Minibinder edits against an Aquamicrobium Hpt domain-containing protein

The target was an Hpt domain-containing protein from Aquamicrobium.

Target sequence: MNKGRHMASSGHAMESCGKVPASPVDLVHLERQTMGDRQLQSEVLNLLAEQARSTSLRVGSASPEERAAMAHGLKGAARGVGAFALADCADALEREPEVEQHRKRLEQAVAEFLNFLLRWEQQP

Starting minibinder: MDEEFRKIFPAIAQALRELKRAAETGDYERAREKIDQIFDELAKVVSPDNREFAELARERFLRRLE

The two are predicted to dock like this:
Amino acid sequence: MNKGRHMASSGHAMESCGKVPASPVDLVHLERQTMGDRQLQSEVLNLLAEQARSTSLRVGSASPEERAAMAHGLKGAARGVGAFALADCADALEREPEVEQHRKRLEQAVAEFLNFLLRWEQQP
Amino acid sequence: MDEEFRKIFPAIAQALRELKRAAETGDYERAREKIDQIFDELAKVVSPDNREFAELARERFLRRLE
């Protein structure tokens, strides 16, 4: 047990709101919204990724009003795709755009979504 | 609430169909015209809240025809 060769790729408590790690995207929701069309799923996931990246790059230097507007748009897109954790982070930033912890949590949620998308695209 | 996304995903699906038709027929000029029409009509009904997402979709489809 104590061999010092740990591949600690599992069993970690994730910081996504202190819950058991969940998929960044609700795939049942996405399947339903896209009627099982894999190409459509890829399209909408990549569109969300582009918007999320753009928000993440701009949000740090944006005014509170601009942050709230970007967060509002991202919240809607994330809910449509089924990225509900990302949407919740966007909602928090929209409501309190000057709170830096909300900005940091949003950027983390974007990174988690983008990592999920890389794995999702690698599946045949 | 999510009424606008009920319009956005079908528009994306229509644009994908036009890309597939273009690949089968070679008529890429028609696909560009149809895709612009699809997104012009969508732009009339999306709120400002979802305008960025809709325009990113248009840009992605048009890039594939360049």
């Amino acid at each position: 047990m104590n061999k010092g060769r740990h591949m600690a790729s599992s069993g970690h408590a994730m910081e996504s709101c202190g819950k058991v790690p969940a998929s960044p995207v609700d795939l049942v929701h996405l399947e339903r919204q896209t009627m099982g069309d894999r190409q459509l799923q890829s399209e909408v996931l990549n569109l969300l990724a582009e918007q999320a990246r753009s928000t993440s790059l701009r949000v740090g230097s944006a005014s509170p009003e601009e942050r709230a507007a970007m967060a509002h748009g991202l919240k809607g897109a994330a809910r449509g795709v089924g990225a509900f954790a990302l949407a919740d982070c966007a909602d928090a930033l929209e409501r309190e755009p000057e709170v830096e912890q909300h900005r940091k949590r949003l950027e983390q949620a974007v990174a988690e979504f983008l990592n999920f998308l890389l794995r999702w695209e690698q599946q045949p | 609430m999510d009424e606008e996304f009920r319009k956005i995903f079908p528009a994306i699906a229509q644009a994908l169909r036009e890309l597939k038709r273009a690949a089968e027929t070679g008529d890429y000029e028609r696909a560009r015209e149809k895709i612009d029409q699809i997104f012009d009509e969508l732009a009339k009904v999306v709120s400002p809240d979802n305008r960025e997402f809709a325009e990113l979709a248009r840009e992605r489809f048009l890039r594939r025809l360049e």

Every structure here was predicted, and every binding outcome was inferred from those structures rather than measured.

The first mutant, F5M+D49G, ranked higher than the starting design and became the current lead. In binder helix 1, F5 had rested on target G76, A77 and G80, and the more flexible methionine kept A77 and G80. In helix 3, glycine gave up the hydrogen bond from D49 to target H72 and only grazed H72 and G73. Methionine may have fitted this surface of small residues more easily, or the aspartate may have cost more to desolvate than its bond repaid, but the edits were not tested separately.

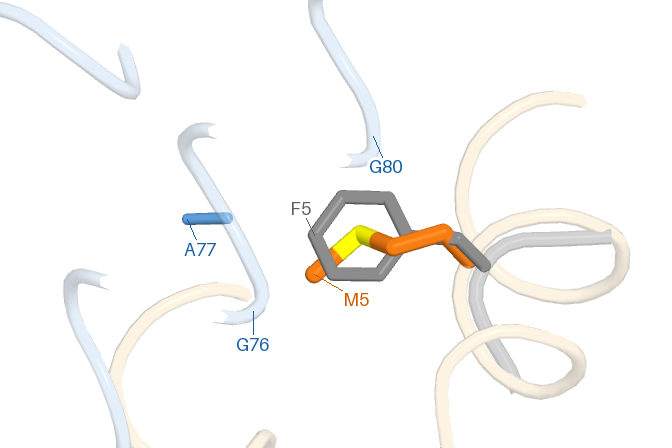
F5M beside target G76, A77 and G80, with the old side chain in gray, the new one in orange and target residues in blue. Dashes in these pictures mark polar contacts in a single prediction; the text goes by what most predictions agree on, which may be fewer bonds.

F61K+R63H was predicted to bind far worse than the current lead. In binder helix 3, F61 had lain against target E43, and R63 had formed a salt bridge with target E50 in the starting design. The mutant could not be placed reliably on the target, so its contacts were unknown. A mostly neutral histidine would be a poor partner for glutamate, and losing the aromatic ring may also have loosened the binder's own packing.

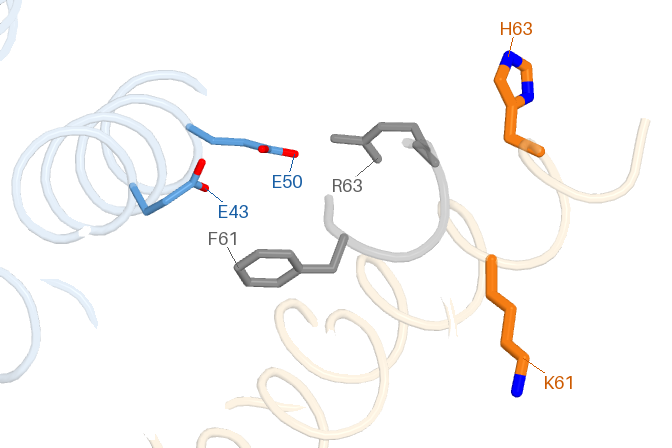
F61K+R63H laid onto the earlier design's pose, with target E43 and E50.

For D2Q+L56W, the predicted effect was strongly negative. Binder loop residue D2 had no stable partner, and glutamine merely brushed target H29, R79 and F84. In helix 3, tryptophan kept the leucine's contacts with target E50 and Q51 and reached S54 as well. Binder I12 gained target V44, while binder E52 lost its packing against target Q51. The large ring may have displaced its neighbours, in which case the added contacts came at the expense of fit.

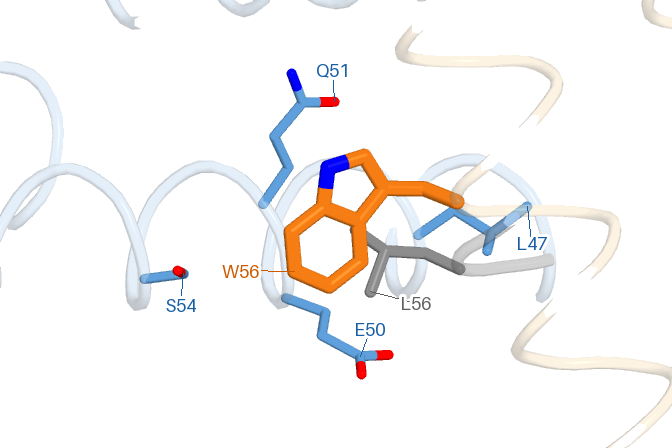
L56W with target L47, E50, Q51 and S54.

G49Q+A57L+R63N ranked far lower than the current lead. All three edits lay in binder helix 3, and no dependable binding geometry emerged. Previously, G49 had sat lightly by target H72 and G73, and A57 had fitted against target L47, so larger side chains could have crowded either spot. Asparagine also lacked the charge with which R63 had originally paired with target E50. Any of these changes could have been responsible.

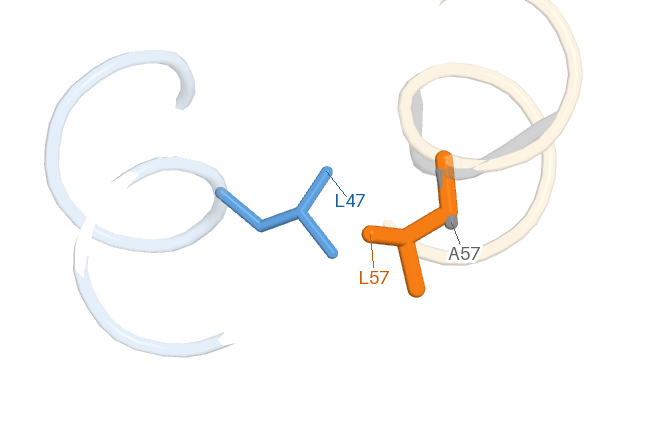
A57L superimposed on the earlier design's pose, with target L47.

The double tyrosine mutant F53Y+L56Y was expected to be a much weaker binder. In helix 3, F53 had contacted target L47 and A77, and L56 had lain along target E50 and Q51. The mutant's placement was too uncertain to assign new contacts. A hydroxyl at binder position 53 may have been buried among nonpolar groups without a partner, and a ring at 56 may have been too bulky.

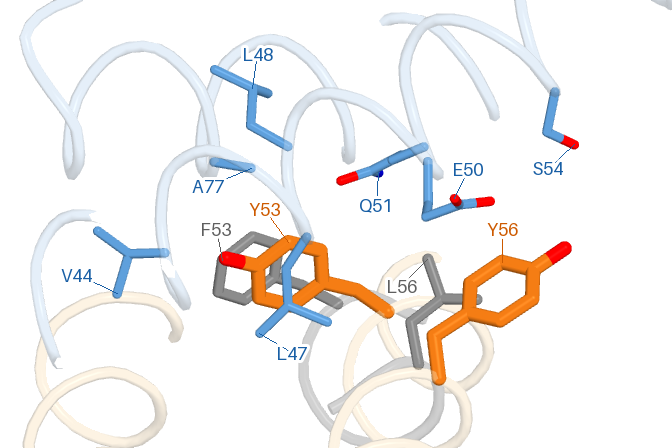
F53Y+L56Y with target V44, L47, L48, E50, Q51, S54 and A77.

L16E+L56F+R60Y was expected to hurt binding badly. In binder helix 1, L16 had covered target Q39, L40 and E43, whereas glutamate put a negative charge next to E43. In helix 3, tyrosine lay against target E43 and L47 but lost the salt bridge from R60 to target E50. Binder F56 retained target E50 and Q51 and, as in the tryptophan mutant, binder I12 gained target V44 while binder E52 slipped off target Q51. Repulsion and a lost charge pair on this acidic face were plausible causes, though neither was isolated.

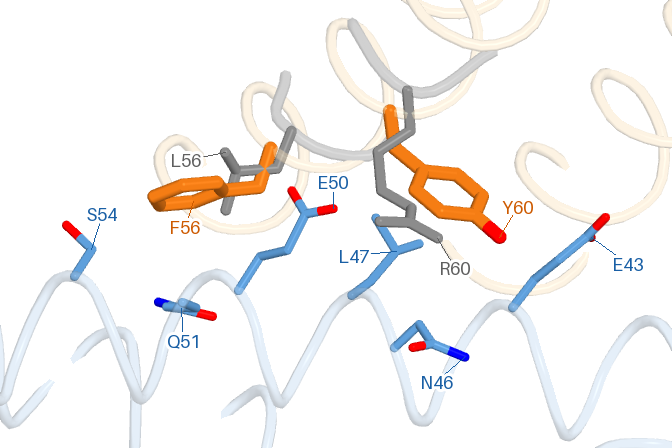
R60Y+L56F with target E43, N46, L47, E50, Q51 and S54.

K7L+I12V was predicted to bind better, and both helix 1 edits joined F5M+D49G in the current lead. Binder position 7 had no lasting target contact as either lysine or leucine. I12 had touched target L40, E43 and L47, but the shorter valine kept only L40, while binder R60 gained target N46. These contacts did not readily explain the improvement, which might have reflected a small shift in how the helices settled.

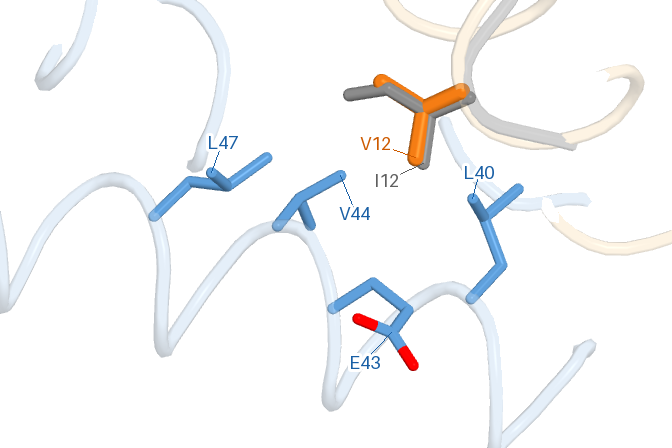
I12V with target L40, E43, V44 and L47.

Y28K+R58Q ranked lower than this updated lead. Neither binder position, 28 in helix 2 or 58 in helix 3, engaged the target consistently before or after the change. The interface therefore offered no explanation, although an effect on the binder's own fold or charge was possible.

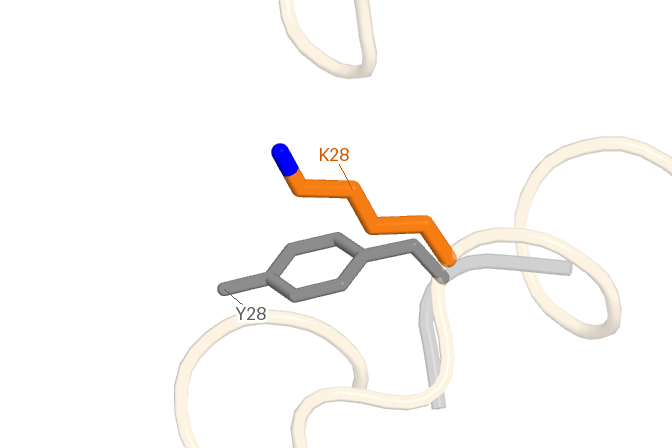
Y28K on the binder, with no target residue near enough to draw.

The predicted effect of D2L+F61L was negative. Binder D2 had skimmed target G76 from its loop, and leucine there found no regular partner. In helix 3, replacing F61 with leucine reduced the contact with target E43 to a light touch. Binder V12 picked up target E43, but binder R60 lost target N46. Thinner packing in this region may have mattered, though the loop edit could also have contributed.

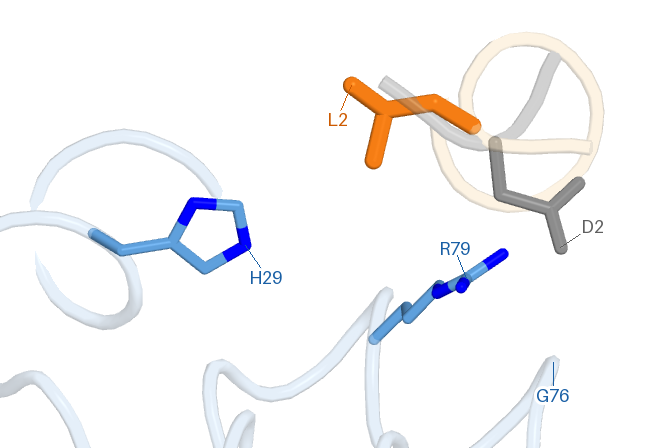
D2L with target H29, G76 and R79.

L16R+N50T+F61L was predicted to bind much worse. In binder helix 1, arginine made a salt bridge to target D37 and a hydrogen bond to Q39, but gave up the leucine's contact with target L40. In helix 3, threonine lost the faint contacts of N50 with target G76 and A77, and L61 hardly reached target E43. Packing also disappeared between binder E52 and target Q51, and between binder R60 and target N46. The new polar bonds apparently did not make up for these combined losses.

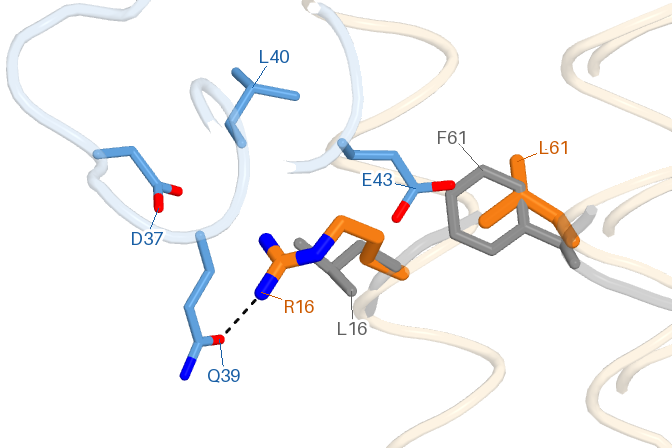
L16R+F61L with target D37, Q39, L40 and E43.

V12I+F61L ranked about level with the current lead and was not adopted. Restoring isoleucine in binder helix 1 added target E43 to the existing L40 contact, and binder F9 gained target T34. Meanwhile, L61 in helix 3 only brushed the target E43 side chain that F61 had leaned on. The gains and the loss may have cancelled, or each may have mattered little.

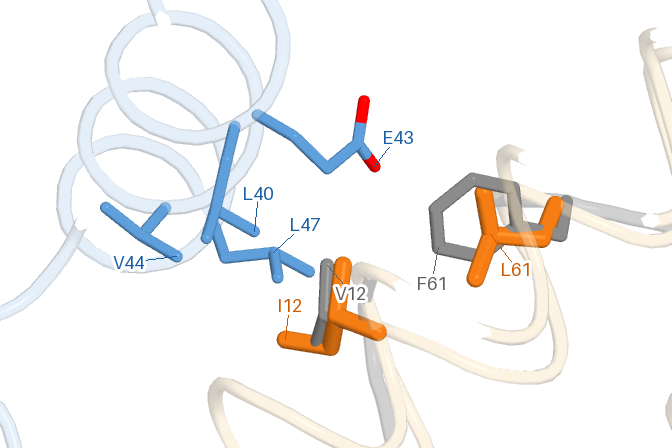
V12I+F61L with target L40, E43, V44 and L47.

M1R+E52D had a large negative predicted effect. At the binder's N-terminus, arginine lost only the marginal contact of M1 with target Q33. In helix 3, E52 had lain against target Q51 and formed a salt bridge with target R58, and aspartate held neither. Aspartate has the same charge but is one methylene shorter, so insufficient reach was a likely explanation, although M1R could not be excluded.

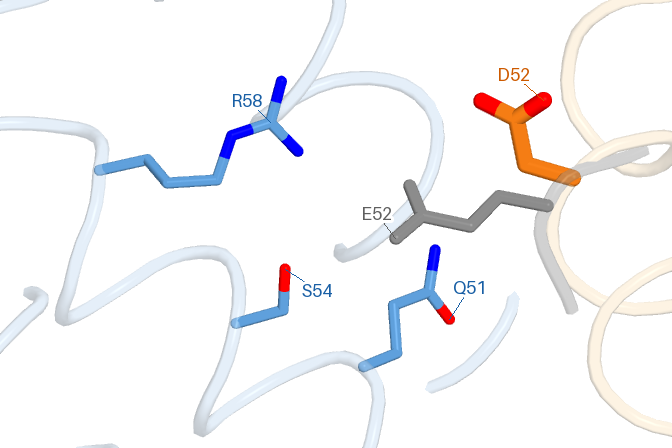
E52D with target Q51, S54 and R58.

With E52R+A57Y, the design was expected to be a far weaker binder. Its position on the target was unresolved, leaving only the old helix 3 contacts to reason from. Arginine at binder position 52 would face target R58 with a like charge where there had been a salt bridge. Tyrosine at 57 would need much more room against target L47 than alanine had, echoing the possible crowding in the A57L mutant.

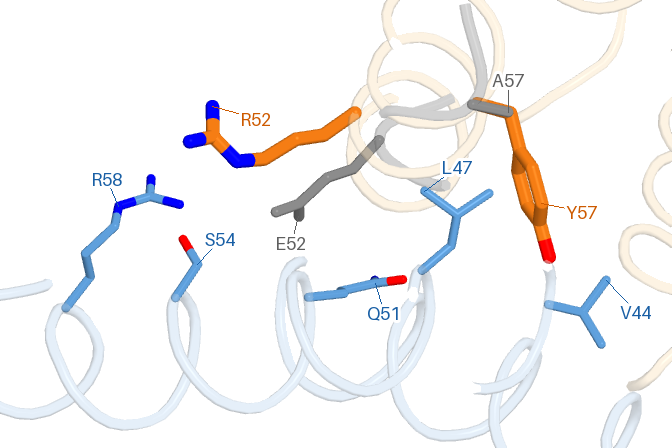
E52R+A57Y with target V44, L47, Q51, S54 and R58.

P10K+V12I+F61L ranked higher, and all three edits entered the current lead. Binder I12 reached target L40, E43 and L47, where valine had met only L40, and binder F9 gained target T34. Binder L61 kept just a slight touch on target E43, and binder L16 lost that residue. The only difference from the neutral V12I+F61L mutant was P10K, so that edit was expected to help in this background. Neither proline nor lysine there held a target contact. Because proline lacks a backbone amide hydrogen, replacing it may have made helix 1 more regular and seated its neighbours better.

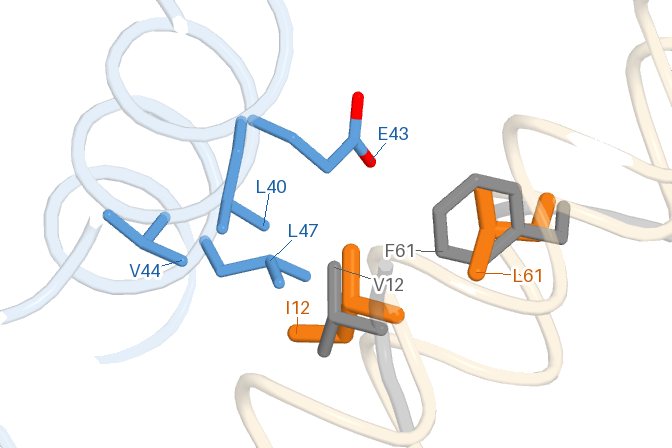
The V12I+F61L edits beside target L40, E43, V44 and L47.

M5F+V46L+G49D, which reversed the earliest edits and added a loop change, was expected to hurt substantially. Binder F5 spread over target G76, A77 and G80, where methionine had by then touched only A77, and binder D49 regained its hydrogen bond to target H72. Binder position 46 stayed out of the interface. Binder L56 gained target L47, but F9 lost target T34 and E52 lost both target Q51 and R58. The restored contacts may have drawn the binder away from more useful ones, consistent with the first mutant, although V46L could have played a part.

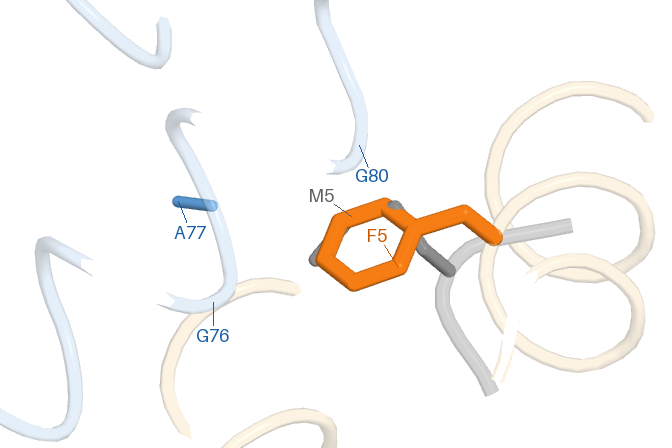
M5F with target G76, A77 and G80.

K20E+A43L left predicted binding essentially unchanged, and the current lead was retained. Binder positions 20 in helix 1 and 43 in helix 2 had no persistent target contacts in either form. That may be why a charge reversal and a larger nonpolar side chain were tolerated together.

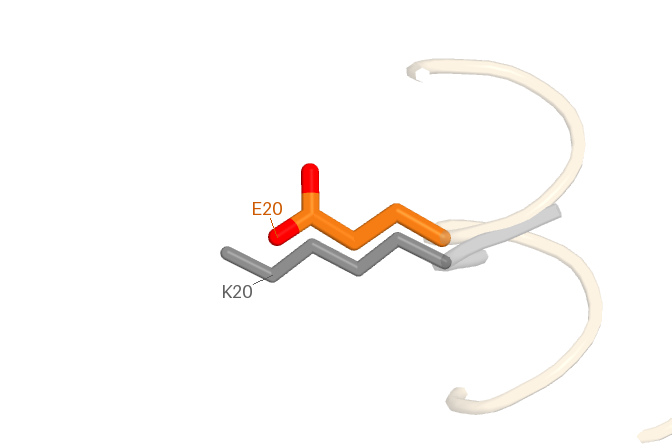
K20E on the binder, with no target residue close enough to show.

The best design overall came from the P10K+V12I+F61L mutant and ranked far higher than the start, with a confidently predicted interface. Its net edits were F5M+K7L+P10K+D49G+F61L, since position 12 had returned to isoleucine.

Final sequence: MDEEMRLIFKAIAQALRELKRAAETGDYERAREKIDQIFDELAKVVSPGNREFAELARERLLRRLE

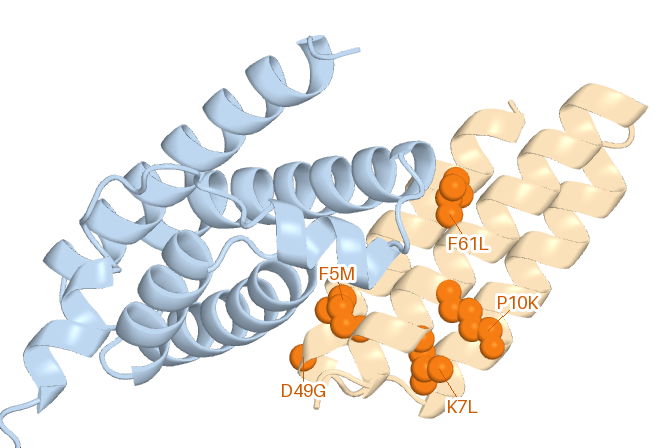
The whole final complex, with the target in pale blue, the binder in pale orange and side chains that differ from the start as orange spheres.

Overall, the predictions favored a binder that laid nonpolar side chains from helices 1 and 3 over target L40, V44, L47, A77, G80 and V81. On binder helix 1, this meant an aromatic F9 against target Q33, T34, V44, G80 and V81, with a branched aliphatic residue at 12, a small A13 and a nonpolar L16 around target L40. On binder helix 3, it meant F53 across target L47 and A77, a small A57 against target L47, and leucine at 56 along target E50 and Q51. Long charged side chains completed the interface, with binder R60 and R64 pairing with target E43, and binder E52 with target R58.

The predictions also favored methionine at binder position 5 together with glycine at 49, and lysine over proline at 10. The changes to avoid were all inferred from mutants with several edits: aromatic rings at 56, larger residues at 57, tyrosine at 53 or 60, either charge at 16, lysine at 61, a shortened or reversed charge at 52, and replacement of R63. Extra contacts at one position were often accompanied by losses at another, and did not by themselves signal better predicted binding.